# Nanobody mutations against a Vagococcus DUF2187 domain-containing protein

Target, the DUF2187 domain-containing protein from Vagococcus: MISKNKKLITGTISEIFTNIPETKQRINNAKTAVIKYEIDNQVCYSQNRINVSINSQVGDSIEIYYEIDNVTKVYKKIL

Starting nanobody (VHH), numbered sequentially: EVQLVESGGGLVQAGGSLRLSCVASGIIISSHVMAWYRQPPGNERDWVATIINENTSYADSVKGRFTVSRDNAKNTLYLQMNSLEPEDTATYYCWDNRHRIWGQGTLVTVSS

Predicted complex (target, then binder):
């Protein structure tokens, strides 16, 4: 397994989706979000959505990792 | 009116090269995070390459063969594709990450 290099950054929740998946993923999280952040003074939006808490709101700060070699791919901070 | 219009797709033999263009109108893309994606027939849209300022990044499957660049004077994003393989067959889409808009796509078909 090749580990991807990632960097920790603070972003903001730009858009929240309350979709109910047609599969079992629904039981893990009711909301997903697109995250806005900045790299080298350029605005980025995540290409993927990540799970956020049911209490999350647009504009909330959130810590994420982004891939160094694919900077719009993001992950929740684990732990 | 904001548009991204891709061009330069076509039929090419394996080992060949193509250069795709994405002309932006209604916005200036010089300071935007821009990307190329591709959608192979019957599959989901896959990330290909991203440009942020002077930095470029690439999916593993295209590293060393594809180069993303832009010409700010022409408000145009490019994808130079070399050493094409049949697996590169897809509709290629330009993506402006700042405004979250897609172009209409340009079809690339690579024959063996």

All structures and binding changes described here were predicted by computation rather than observed in experiments.

## 1. Variant I52M/R100Q

For this binder, I52M/R100Q was predicted to hinder binding. In the starting design, Ile52 in CDR2 lay against target Ile39 and Gln42, while Arg100 in CDR3 rested on target Val34 and Tyr45. The variant could not be placed reliably on the target, so no contacts were available to explain the decline or assign it to either mutation. The starting design remained the current lead.

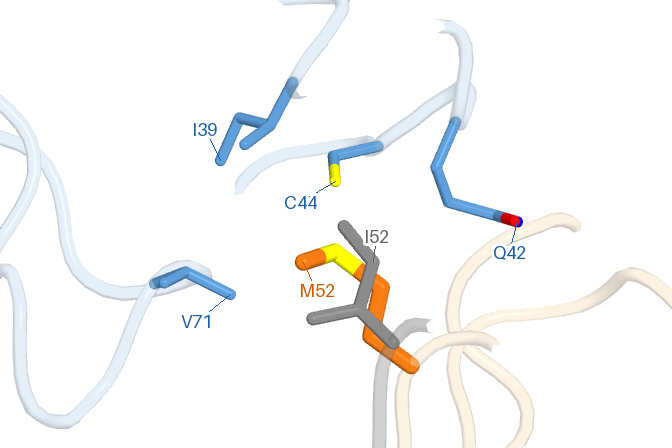
I52M beside target Ile39, Gln42, Cys44 and Val71, with the old side chain in gray, the new one in orange and target residues in blue. These views use one predicted model apiece and draw its polar contacts as dashes; the text counts only contacts that most of the models share.

## 2. Variant N53L/R98M

The modeled complex suggested that N53L/R98M, versus the current lead, loosened binding. Asn53 in CDR2 had hydrogen-bonded to target Gln42; leucine still touched that residue but had no polar side-chain group to continue the bond. In CDR3, Met98 preserved the contact of Arg98 with target Val43. The missing hydrogen bond was a plausible cause, although the loss of arginine's charge may also have mattered. Neither mutation was kept.

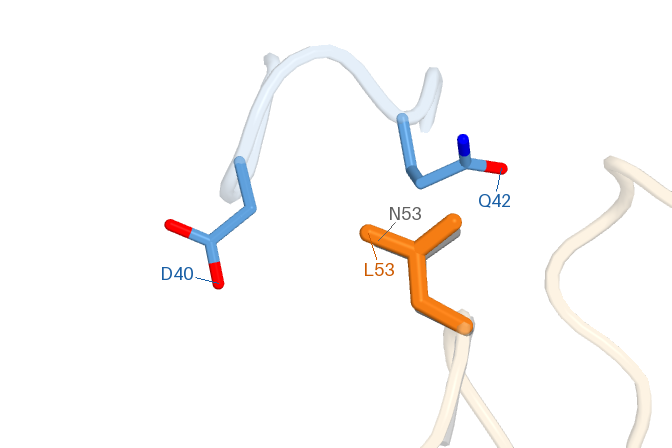
N53L near target Asp40 and Gln42.

## 3. Variant I52M/N53T

Binding was evaluated for I52M/N53T, which was predicted to help. Met52 retained isoleucine's contacts with target Ile39 and Gln42 and also reached Val71, as might suit a longer, more flexible hydrophobic side chain. Thr53 hydrogen-bonded to target Gln42 through its backbone as well as its side chain. Elsewhere, the backbone of binder Ser31 bonded to Gln42, and target Gln47 gained packing from binder Tyr37 and a hydrogen bond from Trp95.

A better fit around Gln42 probably contributed, but neither mutation could be credited alone. Both were carried forward in the new lead.

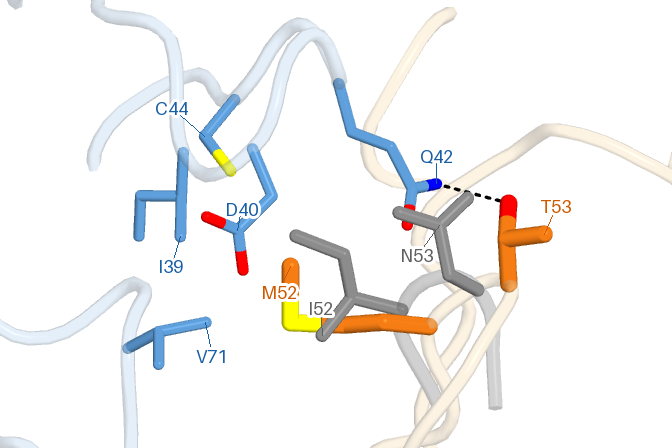
I52M/N53T with target Ile39, Asp40, Gln42, Cys44 and Val71.

## 4. Variant N97G/R98T

In this binder, N97G/R98T was expected to hinder binding severely. Asn97 in CDR3 had lain against target Tyr45 and hydrogen-bonded to its backbone; glycine offered only a bond between the backbones. Thr98 stayed against target Val43 and bonded to its backbone, and binder Val33 met target Cys44. However, binder Tyr37 and Trp95 lost their hydrogen bonds to target Gln47. The new bonds apparently did not compensate for these losses and a possibly floppier loop. The lead was unchanged.

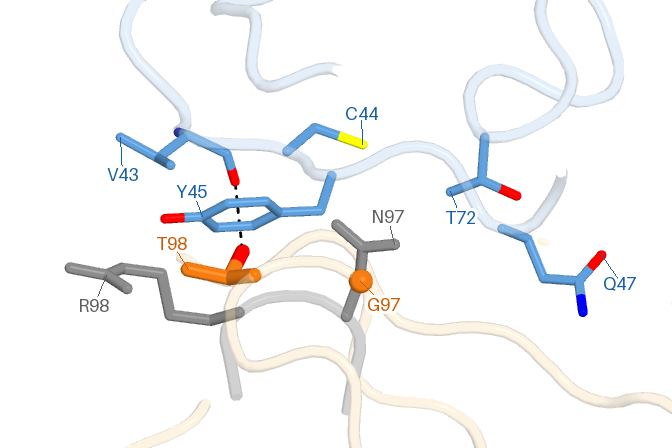
N97G/R98T alongside target Val43, Cys44, Tyr45, Gln47 and Thr72.

## 5. Variant M52H/N97V

Modeling suggested that M52H/N97V bound far more loosely than the current lead. No dependable complex emerged, so any explanation rested on the lead's contacts. Histidine put a polar ring where Met52 had met target Ile39, Gln42 and Val71, a largely hydrophobic patch. Valine could not reproduce the side-chain hydrogen bond from Asn97 to the backbone of target Tyr45. Either mismatch might have been responsible, and both mutations were discarded.

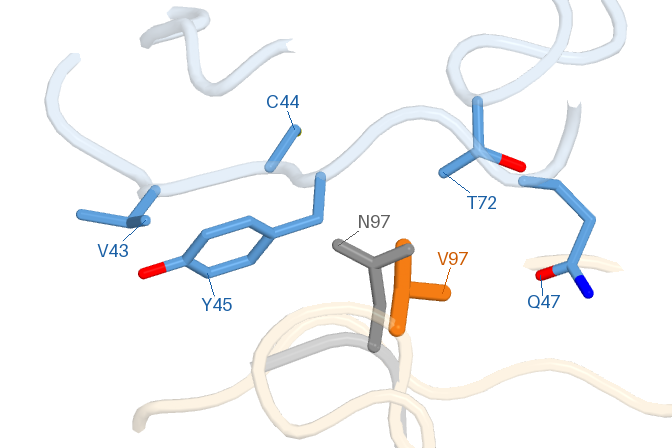
N97V laid onto the earlier design's pose, with target Val43, Cys44, Tyr45, Gln47 and Thr72.

## 6. Variant S57V/R98M

When S57V/R98M was evaluated, it hurt predicted binding. Ser57 in CDR2 had hydrogen-bonded to the backbone of target Asp69, whereas valine merely rested against that residue. Met98 gave up arginine's contact with target Val43 and only grazed Tyr45, and binder Met52 lost contact with target Gln42. The serine hydroxyl may have been a useful anchor, but R98M, now present in a second weaker variant, was also suspect. The lead was retained.

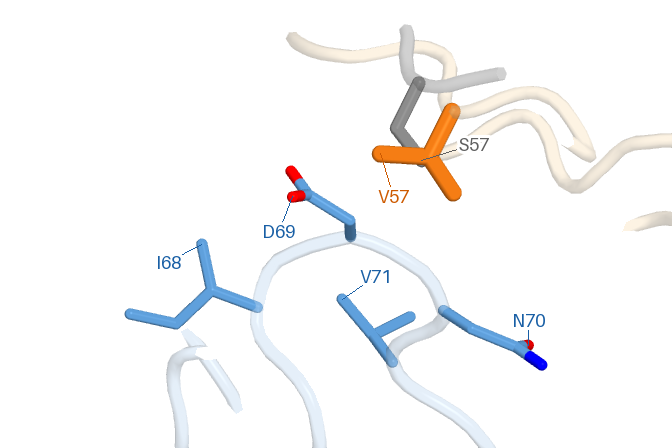
S57V next to target Ile68, Asp69, Asn70 and Val71.

## 7. Variant N97S/R100Q

For this binder, N97S/R100Q was predicted to help binding. Ser97 kept the hydrogen bond to the backbone of target Tyr45 with a smaller side chain. Gln100 gave up arginine's salt bridge to target Glu15 and its contact with Tyr45, but stayed against Val34 and bonded to the backbone of Ser46. Binder Trp95 settled against target Ser46 and Thr72, and Arg98 moved from target Val43 to Tyr45, while Tyr37 and Trp95 lost their hydrogen bonds to target Gln47.

Shorter polar side chains may have let CDR3 sit more snugly along the target backbone. This variant became the current lead. It contained both I52M and R100Q, which had fared poorly together in variant 1, suggesting that their effect depended on the surrounding residues.

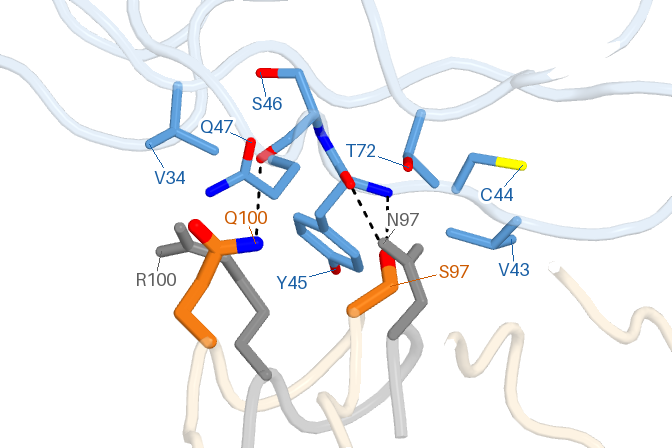
N97S/R100Q with target Val34, Val43, Cys44, Tyr45, Ser46, Gln47 and Thr72.

## 8. Variant V33A/S97M

The calculations suggested that V33A/S97M greatly loosened binding relative to the current lead. The variant's position on the target was uncertain. Alanine shortened CDR1 Val33, which had supported target Gln42, and methionine replaced the hydroxyl that linked Ser97 to the backbone of target Tyr45. A gap at the first site, or crowding and a lost bond at the second, could have accounted for the result. Neither mutation was adopted.

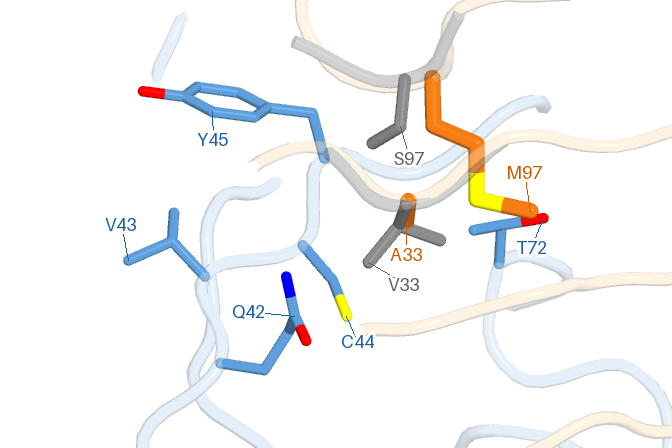
V33A/S97M laid onto the earlier design's pose, with target Gln42, Val43, Cys44, Tyr45 and Thr72.

## 9. Variant S97V/R98V

Binding was next evaluated for S97V/R98V, which was predicted to hurt it substantially. Again, no reliable binding arrangement was found. In the lead, both binder residues engaged target Tyr45, Ser97 by a hydrogen bond to its backbone and Arg98 by packing. Short, branched valines probably supplied neither the polarity nor the reach needed here. The lead stood.

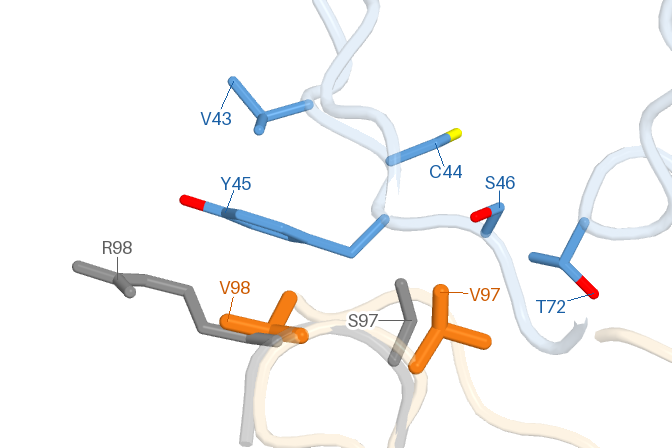
S97V/R98V laid onto the earlier design's pose, with target Val43, Cys44, Tyr45, Ser46 and Thr72.

## 10. Variant N55F/W95Y

For this binder, N55F/W95Y was computed to hinder binding sharply. Position 55 in CDR2 made no persistent target contact with either side chain. In CDR3, Trp95 had covered target Ser46, Gln47 and Thr72; tyrosine still met Gln47 and Thr72 and hydrogen-bonded to the backbone of Tyr45 and Ser46.

Other contacts formed with target Cys44 and Thr72, but binder Ser31 and Gln100 lost their bonds to target Gln42 and Ser46, respectively, and Arg98 left target Tyr45. The broader tryptophan ring may have seated the binder better, though an indirect effect of Phe55 was not excluded. The variant was set aside.

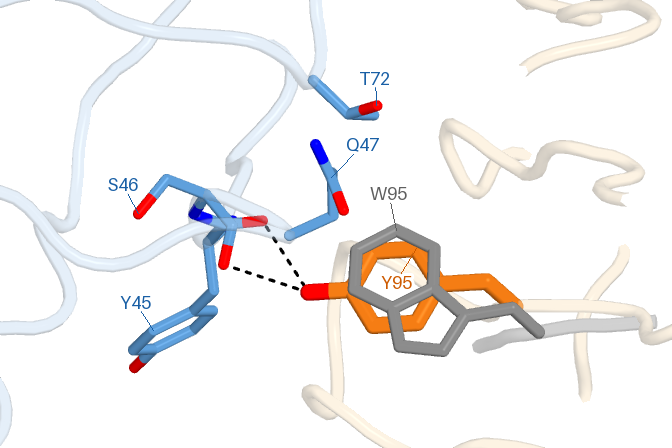
W95Y against target Tyr45, Ser46, Gln47 and Thr72.

## 11. Variant M52T/Q100I

Compared with the current lead, M52T/Q100I was modeled as binding much more loosely. The complex could not be predicted with confidence. Threonine probably lacked methionine's reach toward target Ile39 and Gln42. Isoleucine might have suited target Val34, but its side chain could not replace the bond from Gln100 to the backbone of target Ser46. Both mutations were dropped.

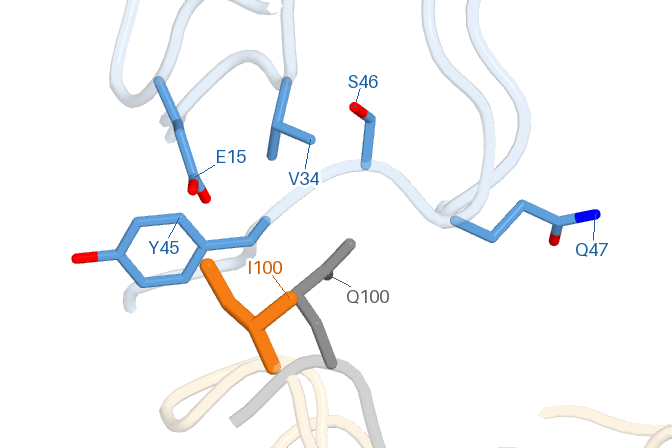
Q100I with target Glu15, Val34, Tyr45, Ser46 and Gln47.

## 12. Variant T50Y/R98L

Evaluation of T50Y/R98L indicated that it badly hurt predicted binding. No trustworthy placement was obtained. Thr50 in CDR2 had only brushed target Asn70 and Val71, but a light contact need not mean that there is room for an aromatic ring. Leucine also removed the long, charged Arg98 side chain that had lain against target Tyr45. The two effects could not be separated, and the lead was kept.

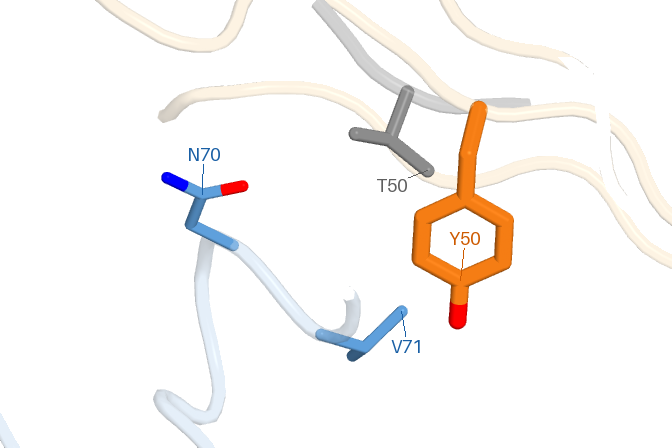
T50Y near target Asn70 and Val71.

## 13. Variant M52S/T53H

In this binder, M52S/T53H was predicted to hinder binding strongly. This variant also lacked a well-defined complex. Serine removed most of the hydrophobic surface that Met52 had presented to target Ile39 and Gln42. Histidine can form hydrogen bonds, but its ring may not have fitted where the compact Thr53 had bonded to Gln42. Neither mutation was carried forward.

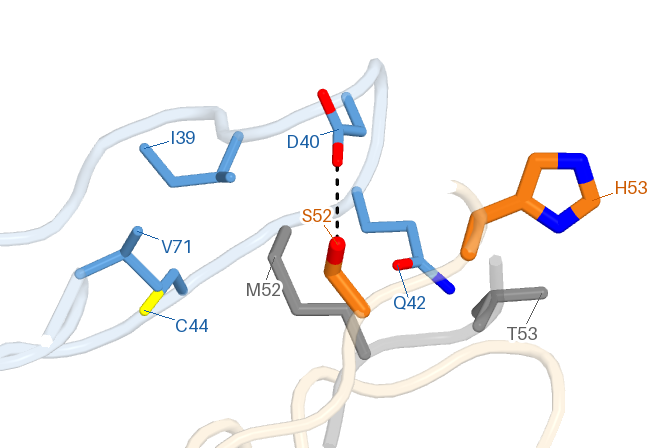
M52S/T53H with target Ile39, Asp40, Gln42, Cys44 and Val71.

## 14. Variant I28P/H32N

The modeled complex suggested that I28P/H32N, versus the current lead, tightened binding. The contacts did not explain the gain. Both positions lay in CDR1, where residue 28 had no lasting contact with the target and residue 32 only skimmed target Gln42, before and after mutation. Proline restricts the backbone and might have steadied the loop, but this remained conjecture. The variant became the new lead.

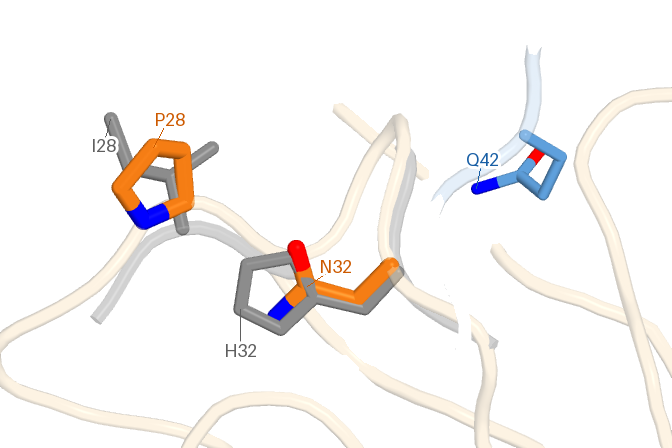
I28P/H32N shown with target Gln42.

## 15. Variant S57A/Q100M

Binding was evaluated for S57A/Q100M, which was expected to hurt it considerably. Ala57 touched target Asp69 without serine's hydrogen bond to its backbone. Met100 lay against target Tyr45, abandoning glutamine's contact with Val34 and its bond to the backbone of Ser46. Binder Arg98 shifted from target Tyr45 to Val43, Val33 met target Cys44, and Met52 lost target Gln42. Nonpolar contact seemed a poor substitute for the bonds to the target backbone. The lead did not change.

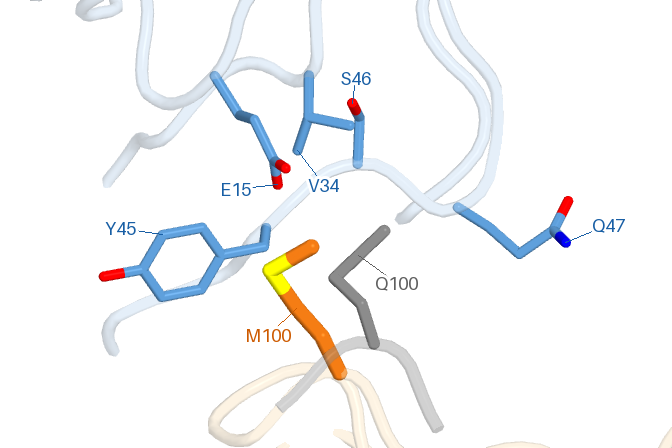
Q100M with target Glu15, Val34, Tyr45, Ser46 and Gln47.

## 16. Variant T50P/S57A

For this binder, T50P/S57A greatly hindered predicted binding. Pro50 remained marginally in contact with target Val71 but not Asn70, while Ala57 lost the bond to target Asp69 and only grazed Ile68, Asp69 and Val71. Binder Val33 formed a backbone bond with target Val43 and met Cys44, and Tyr37 bonded to target Thr72. Meanwhile, binder Ser31, Val33 and Met52 all disengaged from target Gln42. Proline may have distorted the start of CDR2, compounding the missing hydroxyl. Both mutations were rejected.

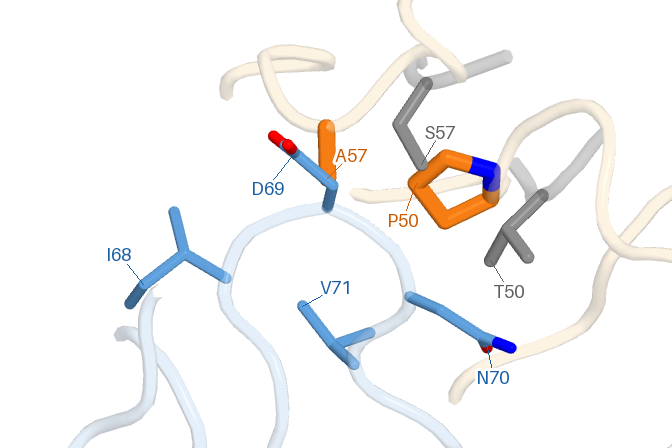
T50P/S57A beside target Ile68, Asp69, Asn70 and Val71.

## 17. Variant T53K/S97G

The modeled complex suggested that T53K/S97G bound far more loosely than the current lead. Lys53 reached target Asp40 and bonded to its backbone, but touched Gln42 without threonine's hydrogen bonds. Gly97 replaced serine's side-chain bond to target Tyr45 with one between backbones. Binder Ser31, Val33 and Met52 again lost target Gln42, and new contacts with target Cys44, Val71 and Thr72 apparently did not compensate. The lead was retained.

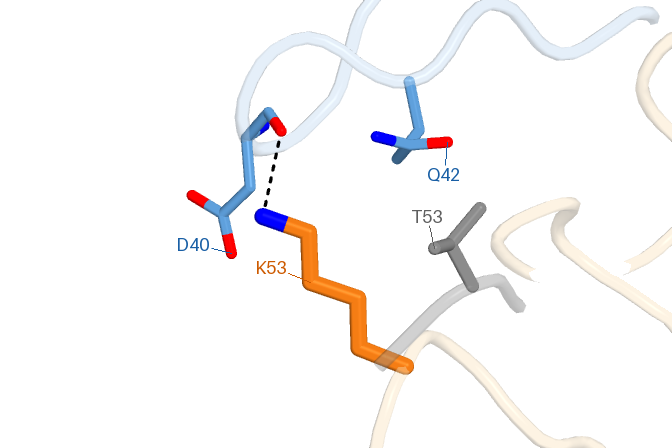
T53K near target Asp40 and Gln42.

## Final design and target preferences

The best design was variant 14, which carried I28P/H32N/I52M/N53T/N97S/R100Q. It was predicted to bind far better than the starting nanobody, with a confidently modeled interface.

Final sequence: EVQLVESGGGLVQAGGSLRLSCVASGIPISSNVMAWYRQPPGNERDWVATIMTENTSYADSVKGRFTVSRDNAKNTLYLQMNSLEPEDTATYYCWDSRHQIWGQGTLVTVSS

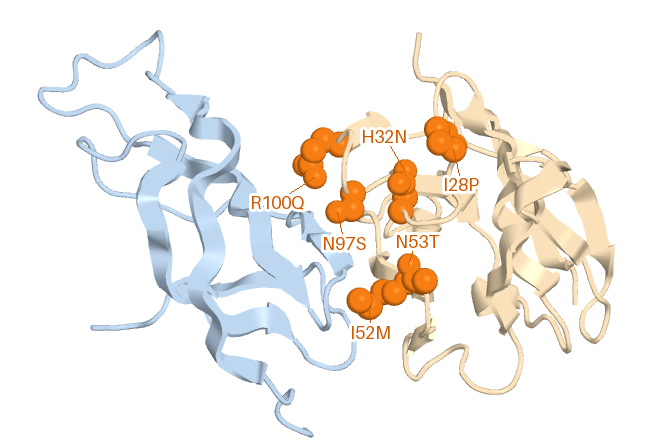
The whole final complex, with the target in pale blue, the binder in pale orange and side chains that differ from the start as orange spheres.

The predictions favored a binder that surrounded target Gln42 and hydrogen-bonded to exposed target backbone. Around Gln42, they favored a long hydrophobic methionine at binder position 52, also reaching target Ile39 and Val71, and a compact polar threonine at 53, supported by Val33 and the backbone of Ser31. Polar side chains at binder Ser57, Ser97 and Gln100 engaged the backbone of target Asp69, Tyr45 and Ser46, respectively.

Large binder side chains completed the interface: Arg98 against target Tyr45, Trp95 across Ser46, Gln47 and Thr72, framework Tyr37 and Trp102 against Gln47, and framework Trp47 against Asp69 and Asn70. Binder Pro28 and Asn32 were favored together, for reasons the contacts did not reveal.

The predictions disfavored variants with polar residues at 52, leucine or large polar residues at 53, nonpolar residues at 57, 97 or 100, glycine at 97, or any tested replacement of Thr50, Trp95 or Arg98. Because mutations were always made in pairs, these preferences were inferences. Overall, the predictions favored preserving the contacts around Gln42 and the side-chain bonds to the target backbone over trading them for new contacts elsewhere.